The starting design is a nanobody modelled against a TfoX N-terminal domain-containing protein from unclassified Candidatus Omnitrophota. It sits on the target mainly through its CDR2 and CDR3 loops.

Target, possibly a single domain: MDKTGFLEYVLSDAMHGINGVTARAMFGAYGLYKDGLVFGIVDDEQLYLKVGSTNISQYRSRQSHPLTYEGKNKKEIALPYWEVPIDVLEDRELLAEWIEKAVQISRNPKKAKK

Starting binder: QVQLVESGGGLVQAGGSLTLSCVASGRTDSINIMGWFRQAPGKEREFVAAINLEYDIPNYADSVKGRFTISRDDAKNTVYLQMNSLKPEETAVYYCAASRLELWSSSPSDYNYWGQGTQVTVSS

The two are predicted to dock like this:
């Protein structure tokens, strides 16, 4: 399945009952937004959702991994977006719950670190 | 509320190098992306490079990948564009731009703040 075919599966099938989801192309990947809030990334035929302190344990318990990109000096940089396991991706109600947690992280961002 | 000031433009021969700088000032804590666009006469503004300030991950247009490098000075709210092996068709006004978006974008409409531009001219 190519990148656009997987994105269509995610939006039309996996997220079927979820309103207000849009995708924005981002250098060979897609940012996923619900009601204007970023909550996920589709990259290389995988779905990643935004992770913070309130939901990271459910990803770790399933041996999930963060999305990484190459940064300066060929160093891998981990983003706070973790791979959705296949059992979750294929369970529309469970996926919707995980997405709502991801959206809440964007709705209530932490105070500036600096 | 954010001001962007470019510098470093000028005249250079084809194959030469030039470094552009952009200093951000004002309410810069809301900026997540800084980058560069360029506009040649009669053409639309096109994406050149951007860096995500939270993750320190750069992105480049295909036409400049391998020749241009975007970098930043964390202490000074400054980004740089090192341009090597310049071609005459890269003659343009280069604009610094900044965005509040969390993730990268190559679209000018996703950038909230713009500098006034600096001219780069590459002679053959």
């Amino acid at each position: 399945m190519d990148k656009t075919g997987f994105l269509e599966y995610v939006l039309s099938d996996a997220m079927h009952g979820i309103n207000g989801v849009t995708a924005r192309a981002m250098f060979g990947a897609y940012g996923l937004y619900k009601d204007g809030l970023v909550f996920g990334i589709v990259d290389d035929e995988q779905l990643y959702l935004k992770v913070g302190s309130t939901n990271i344990s459910q990803y770790r318990s399933r041996q999930s991994h963060p999305l990484t990109y190459e940064g300066k000096n060929k160093k891998e940089i981990a983003l706070p977006y973790w791979e959705v396991p296949i059992d979750v991706l294929e369970d529309r109600e469970l996926l919707a719950e995980w997405i709502e947690k991801a959206v809440q992280i964007s709705r209530n961002p932490k105070k500036a670190k600096k | 509320q954010v001001q962007l000031v470019e510098s470093g433009g000028g005249l250079v021969q084809a194959g030469g190098s030039l470094t552009l700088s952009c200093v951000a000032s004002g309410r810069t804590d809301s900026i997540n992306i800084m980058g560069w666009f360029r506009q040649a006469p009669g053409k639309e503004r096109e994406f050149v490079a951007a860096i995500n300030l939270e993750y320190d991950i750069p992105n480049y247009a295909d036409s400049v990948k391998g020749r241009f490098t975007i970098s930043r000075d964390d202490a000074k709210n400054t980004v740089y564009l090192q341009m090597n092996s310049l071609k005459p068709e890269e003659t343009a006004v280069y604009y610094c731009a900044a965005s509040r978006l969390e993730l990268w974008s190559s679209s000018p409409s996703d950038y909230n703040y713009w500098g006034q531009g600096t001219q780069v001219t590459v002679s053959s």

Residues are numbered sequentially along each chain, not by an antibody scheme. The binder's CDR2 lies against the target's Tyr69, Ile77, Leu79 and Pro80. CDR3 covers the target's Met26, Val38 and Ile41 and forms salt bridges with Arg24 and Lys50. Both loops and the framework meet the target's Phe27.

All structures and effects here are a model's predictions, plausible but unverified by experiment. Each candidate is made from, and compared with, the best design so far, called the baseline.

## Candidate 1

The binder's tyrosine 55 changes to isoleucine, and serine 105 to threonine. Tyr55 rests on the target's Leu79 and Pro80, while Ser105 grazes Met26 and Phe27. Do these mutations disrupt the predicted association?

Result: Yes, severely. The model cannot place the binder reliably, and the baseline stays. Losing a flat ring or crowding position 105 could be responsible; the two cannot be separated here.

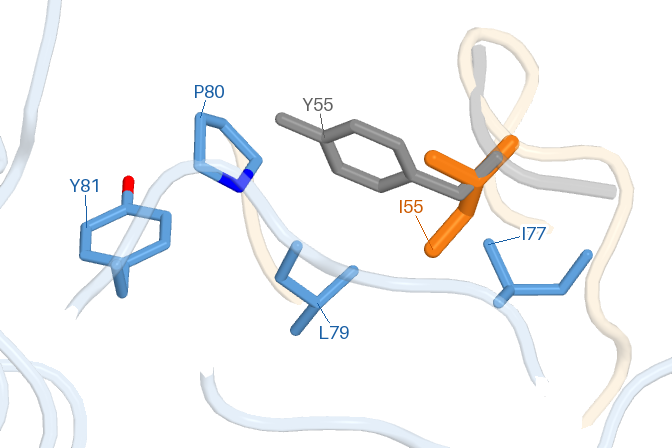
Tyrosine 55 to isoleucine near the target's Leu79 and Pro80, with the old side chain gray, the new one orange and target residues blue. Here and below, any dashes link polar atoms that lie close in one sampled model; the text counts only contacts that most of the models share.

## Candidate 2

The binder's tyrosine 55 changes to phenylalanine, and asparagine 59 to arginine. Tyr55 contacts the target's Leu79 and Pro80, and Asn59 its Phe27. What is the predicted effect on binding?

Result: Positive. Both mutations enter the baseline. Phe55 keeps the old contacts, while Arg59 touches the target's Tyr69 as well as Phe27. Arginine's long, flat-tipped side chain suits aromatic neighbours, but this pair alone cannot show which mutation helps.

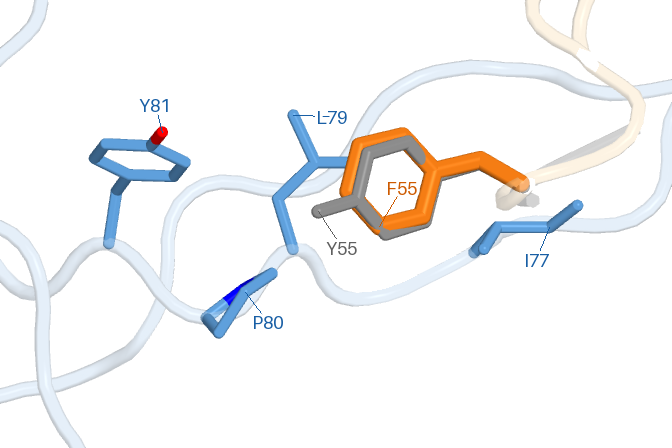
Tyrosine 55 to phenylalanine beside the target's Leu79 and Pro80.

## Candidate 3

The binder's tryptophan 104, nestled against the target's Met26, Phe27, Tyr69 and Leu79, changes to isoleucine. Is predicted affinity left intact?

Result: No, it drops sharply. Ile104 retains only Phe27, and the binder's neighbouring Leu103 loses the target's Val38. A short, branched side chain probably cannot span the surface that tryptophan covers.

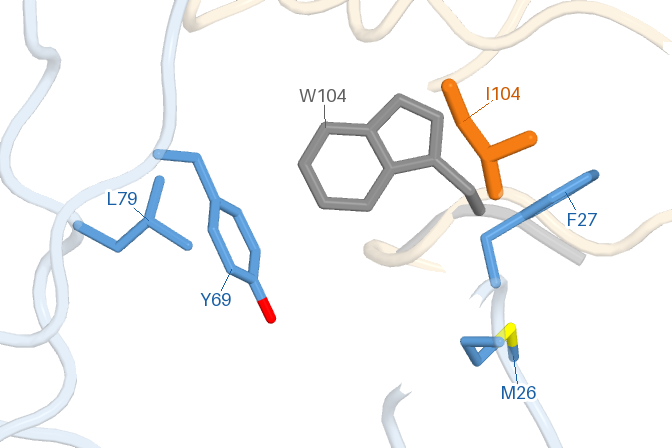
Tryptophan 104 to isoleucine among the target's Met26, Phe27, Tyr69 and Leu79.

## Candidate 4

The binder's phenylalanine 55, lying on the target's Leu79 and Pro80, changes back to tyrosine. Statement: this would impair predicted recognition. True?

Result: Not true; recognition stays about steady, and the baseline keeps Phe55. Tyrosine makes the same contacts, so its hydroxyl seems unimportant. This points to Arg59 as the source of the gain in candidate 2.

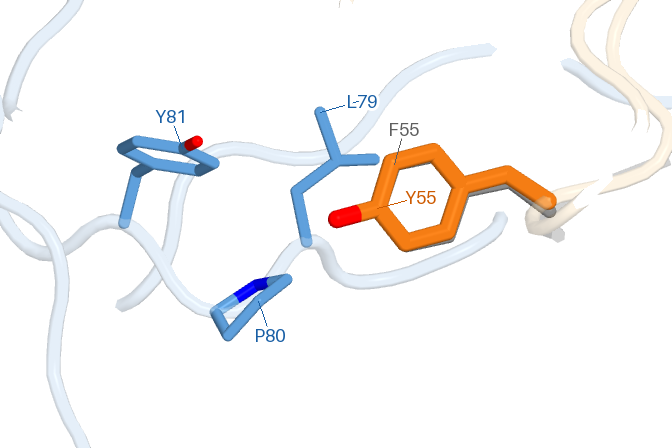
Phenylalanine 55 to tyrosine near the target's Leu79, Pro80 and Tyr81.

## Candidate 5

The binder's serine 109, a CDR3 residue with no consistent target contact, changes to aspartate. Does this disrupt the modelled association?

Result: No, association is essentially unaffected, and the mutation is not kept. Asp109 finds no steady partner either, so its charge presumably faces solvent.

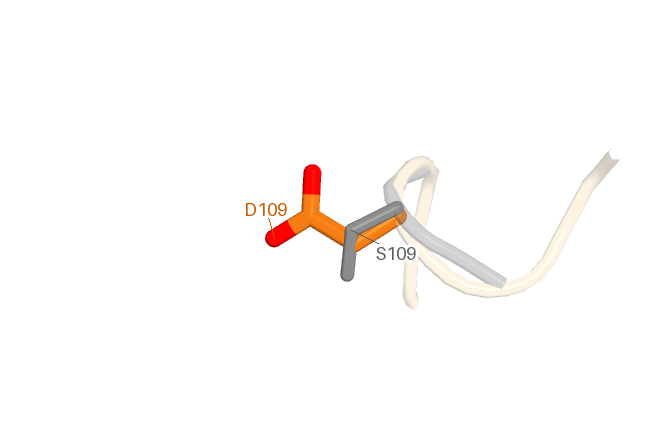
Serine 109 to aspartate, with no target residue close enough to draw.

## Candidate 6

The binder's glutamate 102 changes to aspartate. Glu102 leans on the target's Val38 and forms a salt bridge with Lys50. What is the expected effect on binding?

Result: Neutral. Glu102 stays. The shorter aspartate keeps Val38 but loses the salt bridge. That bridge may be worth little, as is common when charged groups can pair with water instead.

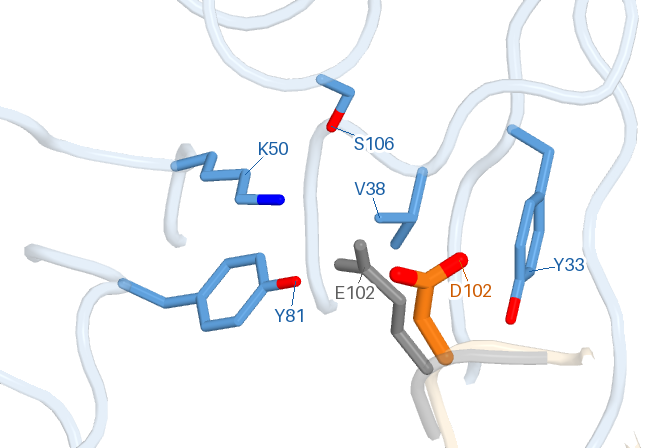
Glutamate 102 to aspartate near the target's Val38, Lys50 and Tyr81.

## Candidate 7

The binder's aspartate 110, which lies against the target's Arg24 in a salt bridge, changes to asparagine. Does computed affinity remain intact?

Result: Yes, it is about the same, and Asp110 is retained. The uncharged asparagine only brushes Arg24, suggesting that this salt bridge is also dispensable.

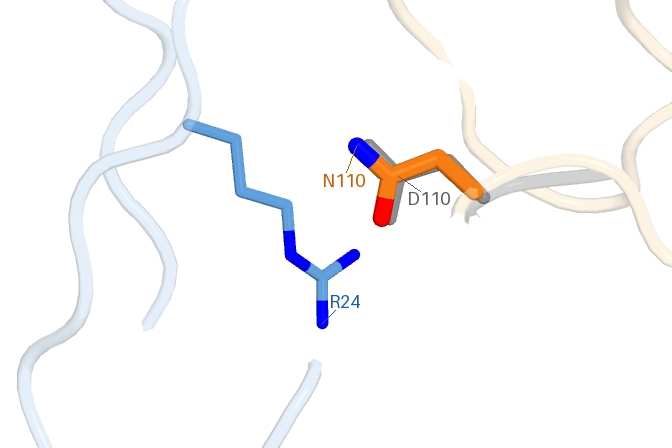
Aspartate 110 to asparagine beside the target's Arg24.

## Candidate 8

The binder's phenylalanine 55, in contact with the target's Leu79 and Pro80, changes to tryptophan. Statement: the model would show impaired recognition. True?

Result: Not true; predicted recognition improves greatly, and Trp55 joins the baseline. It keeps both contacts and extends to the target's Tyr81. The larger ring system likely covers hydrophobic surface that phenylalanine and tyrosine leave open.

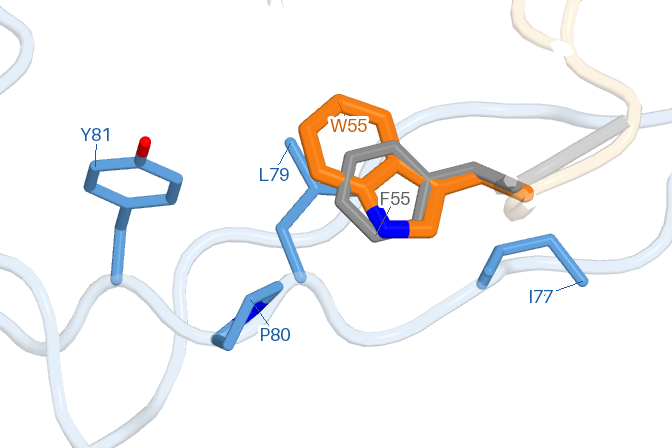
Phenylalanine 55 to tryptophan against the target's Leu79, Pro80 and Tyr81.

## Candidate 9

The binder's serine 105, in light contact with the target's Phe27, changes to isoleucine. Is the predicted association disrupted?

Result: Yes, it weakens, so Ser105 stays. Ile105 only skims the target's Ala25 and Phe27. Nearby, the binder's Trp104 trades Met26 for Leu79, and its Leu103 gains Tyr81. The added bulk may shift the loop without packing well itself.

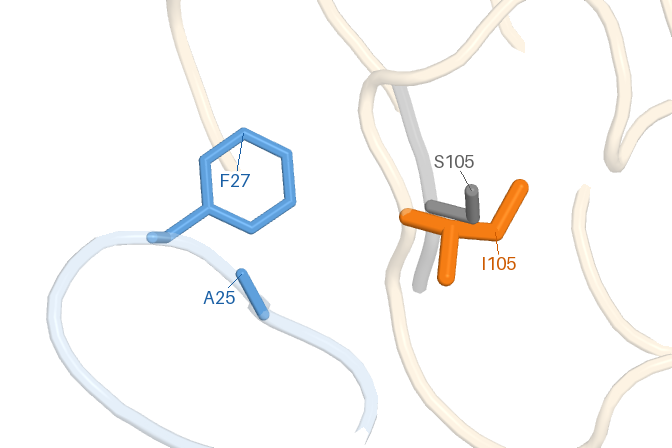
Serine 105 to isoleucine near the target's Ala25 and Phe27.

## Candidate 10

The binder's isoleucine 57, which rests on the target's Ile77, changes to asparagine. What does this do to predicted binding?

Result: Negative, and strongly so. No dependable binding arrangement emerges, and Ile57 stays. Asparagine is similar in size but polar, probably a poor match for the target's hydrocarbon side chain.

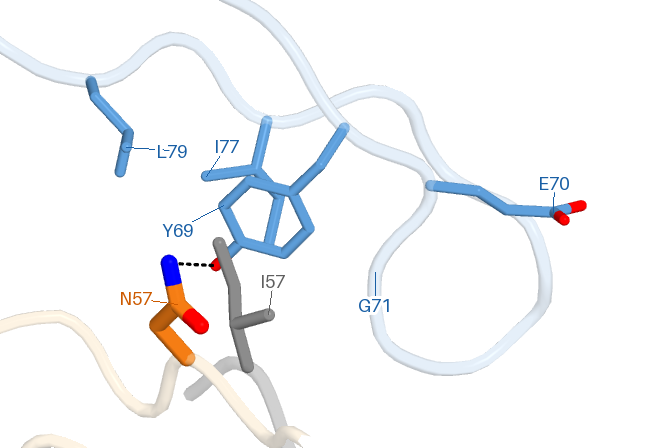
Isoleucine 57 to asparagine near the target's Tyr69, Ile77 and Leu79.

## Candidate 11

The binder's tryptophan 104, now touching the target's Met26, Phe27 and Tyr69, changes to phenylalanine. Does this leave expected affinity intact?

Result: No, it falls steeply. Like isoleucine, Phe104 holds only Phe27, and a new contact between the binder's Leu103 and the target's Tyr81 does not compensate. Being aromatic seems insufficient here without tryptophan's breadth.

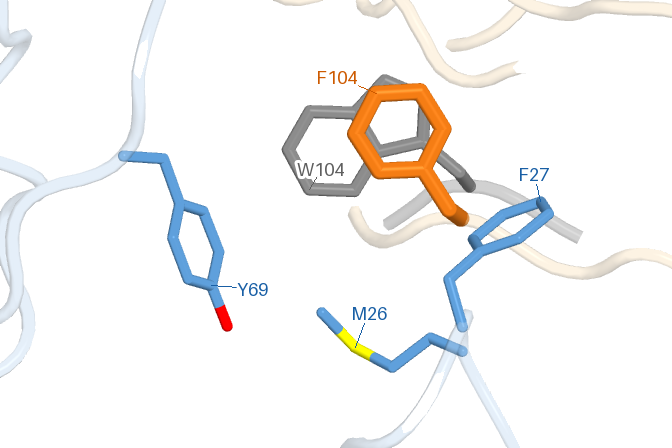
Tryptophan 104 to phenylalanine beside the target's Met26, Phe27 and Tyr69.

## Candidate 12

The binder's arginine 59, lying against the target's Phe27, changes back to asparagine. Statement: this would impair modelled recognition. True?

Result: True, and the impairment is large, so Arg59 stays. Asn59 still touches Phe27, so the contacts do not explain the gap. Arginine's positive charge may interact favorably with the aromatic ring.

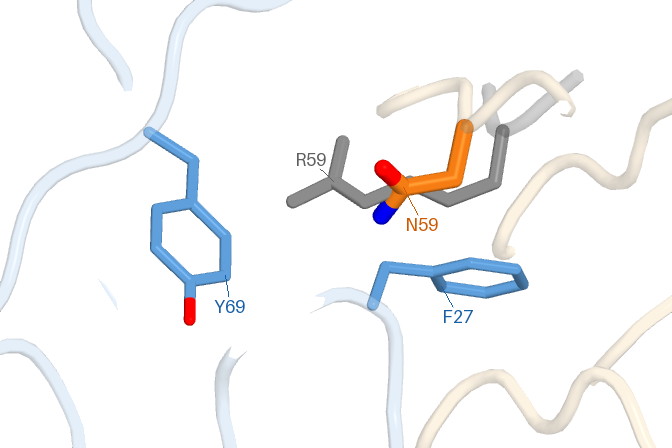
Arginine 59 to asparagine near the target's Phe27 and Tyr69.

## Candidate 13

The binder's isoleucine 57 changes to leucine, and serine 105 to aspartate. Ile57 contacts the target's Ile77, and Ser105 grazes Phe27. Do these mutations disrupt the computed association?

Result: Yes, and neither is kept. Leu57 meets the target's Tyr69 instead of Ile77. Asp105 presses on Ala25 and Met26 and hydrogen-bonds to the backbone of Phe27. However, the binder's Trp104 loses Met26 and Tyr69, and its Glu102 loses Val38. The lost packing probably outweighs the new bond, though either mutation could be the cause.

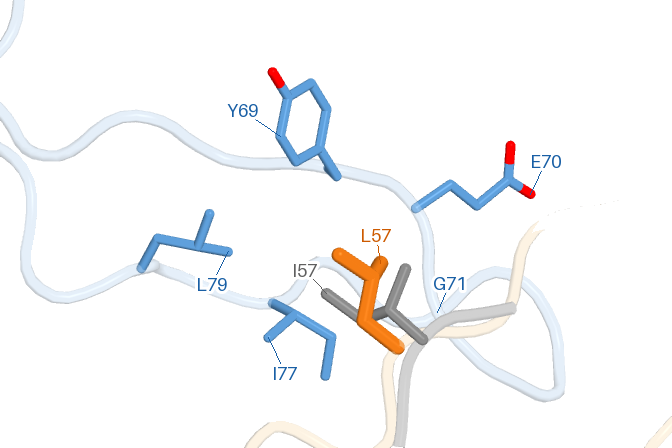
Isoleucine 57 to leucine near the target's Tyr69 and Ile77.

## Candidate 14

The binder's leucine 103, tucked against the target's Met26, Val38 and Ile41, changes to glutamine. What effect on binding is predicted?

Result: Negative, by a wide margin. The model no longer settles on a convincing complex, and Leu103 stays. Burying a polar amide among these hydrophobic side chains would likely leave its hydrogen bonds unsatisfied.

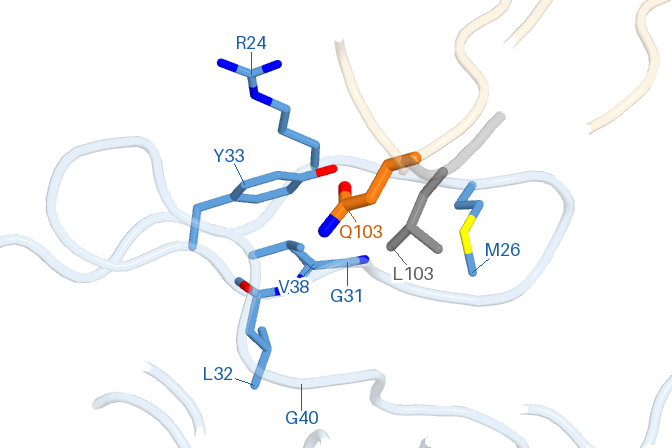
Leucine 103 to glutamine, laid onto the earlier design's pose, near the target's Met26, Tyr33 and Val38.

## Candidate 15

The binder's arginine 59 changes to threonine, and glutamate 102 to glycine. Arg59 rests on the target's Phe27. Glu102 contacts Val38 and Tyr81, hydrogen-bonds to the latter and pairs with Lys50. Is modelled affinity preserved?

Result: No, it drops sharply, and the baseline stands. Thr59 hardly reaches Phe27, Gly102 only brushes Tyr33 and Val38, and the binder's Trp104 loses Phe27. Since replacing Arg59 alone was already costly, glycine's share of the loss is unknown.

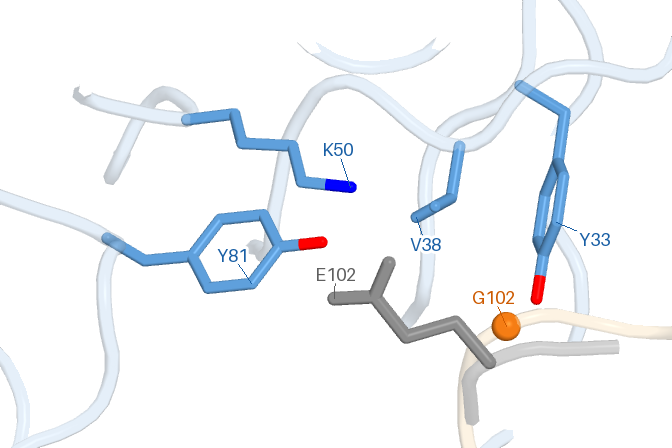
Glutamate 102 to glycine near the target's Tyr33, Val38, Lys50 and Tyr81.

## Candidate 16

The binder's leucine 101, which leans on the target's Arg24, changes to glutamate. Statement: this would impair predicted recognition. True?

Result: Not true; recognition improves, and Glu101 enters the baseline. It lightly touches the target's Arg24, Tyr33 and Gly36, while the binder's Leu103 gains Tyr81. A negative charge may suit the neighbourhood of Arg24, but no salt bridge appears, so the contacts explain the gain only partly.

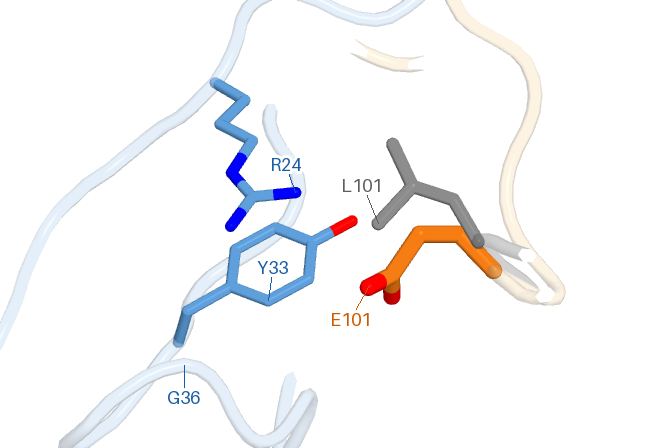
Leucine 101 to glutamate near the target's Arg24, Tyr33 and Gly36.

## Candidate 17

The binder's leucine 103, now contacting the target's Met26, Val38, Ile41 and Tyr81, changes to isoleucine. Does this disrupt the expected association?

Result: Yes, severely. Ile103 keeps only Met26, and a new salt bridge from the binder's Glu101 to the target's Arg24 does not offset the loss. Isoleucine branches closer to the backbone than leucine, so this pocket appears to select for shape as well as hydrophobicity.

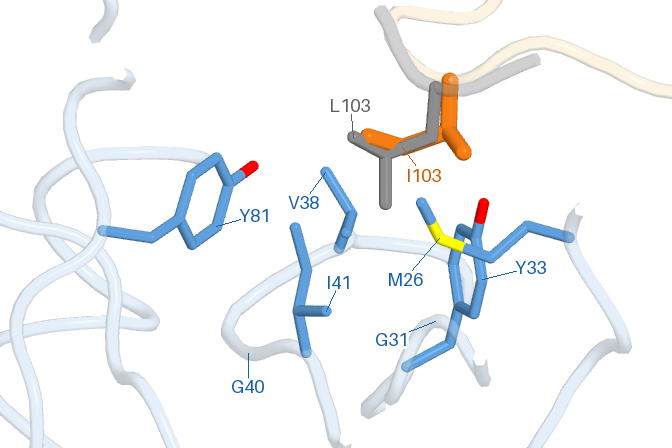
Leucine 103 to isoleucine among the target's Met26, Val38, Ile41 and Tyr81.

## Candidate 18

The binder's tryptophan 55, spanning the target's Leu79, Pro80 and Tyr81, changes to tyrosine. What is the computed effect on binding?

Result: Negative, heavily so, and Trp55 stays. Tyr55 touches the target's Ile77, Leu79 and Pro80 but misses Tyr81, against which the binder's Glu102 also stops packing. This supports the idea that tryptophan's advantage lies in reaching Tyr81.

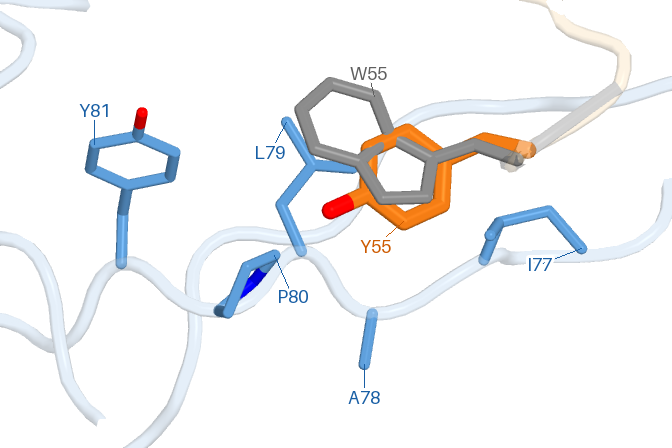
Tryptophan 55 to tyrosine near the target's Ile77, Leu79, Pro80 and Tyr81.

## Candidate 19

The binder's arginine 59, still against the target's Phe27, changes to asparagine, this time with Glu101 present. Is predicted affinity left intact?

Result: No, it again drops sharply. Asn59 keeps the Phe27 contact, so the reason remains uncertain, but the preference for arginine holds in both backgrounds.

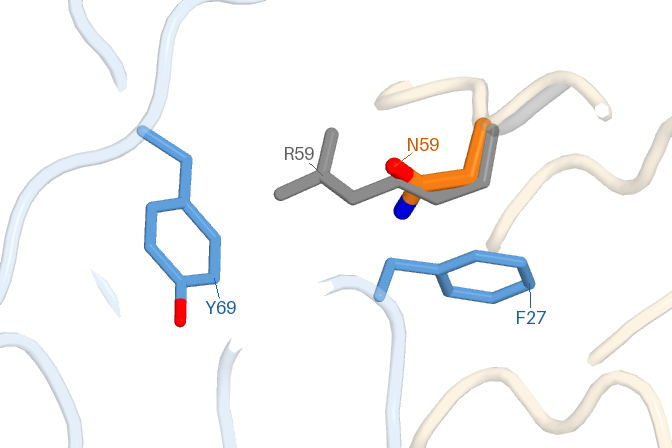
Arginine 59 to asparagine beside the target's Phe27 and Tyr69.

## What the target wants

The best design is candidate 16, which carries tyrosine 55 to tryptophan, asparagine 59 to arginine and leucine 101 to glutamate. It is predicted to bind far better than the start, with a confidently modelled interface.

Final binder: QVQLVESGGGLVQAGGSLTLSCVASGRTDSINIMGWFRQAPGKEREFVAAINLEWDIPRYADSVKGRFTISRDDAKNTVYLQMNSLKPEETAVYYCAASREELWSSSPSDYNYWGQGTQVTVSS

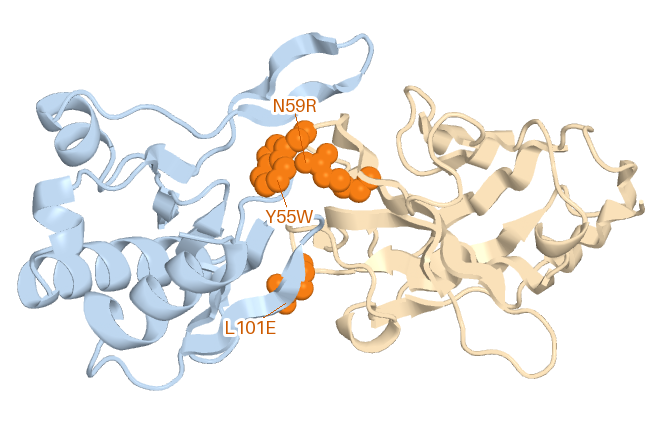
The final complex, with the target pale blue, the binder pale orange and side chains that differ from the start shown as orange spheres.

The predictions favor closely fitted hydrophobic side chains at the heart of the interface. The binder's Trp55 covers the target's Leu79, Pro80 and Tyr81, and its Trp104 spans Met26, Phe27 and Tyr69. Its Leu103 fits against the target's Met26, Val38, Ile41 and Tyr81, while its Ile57 meets Ile77. The target's Phe27 is surrounded by the binder's Phe47, Arg59, Trp104 and Ser106.

Charge matters selectively. The model prefers arginine at binder position 59 and glutamate at 101, yet tolerates losing the salt bridge from either Glu102 or Asp110. A further bridge, from the binder's Asp56 to the target's Lys72, is present but untested.

The predictions argue against smaller side chains at binder positions 55, 59 and 104, polar ones at 57 and 103, isoleucine in place of Leu103, and added bulk at Ser105. They favor preserving the packing, even over a new hydrogen bond or salt bridge.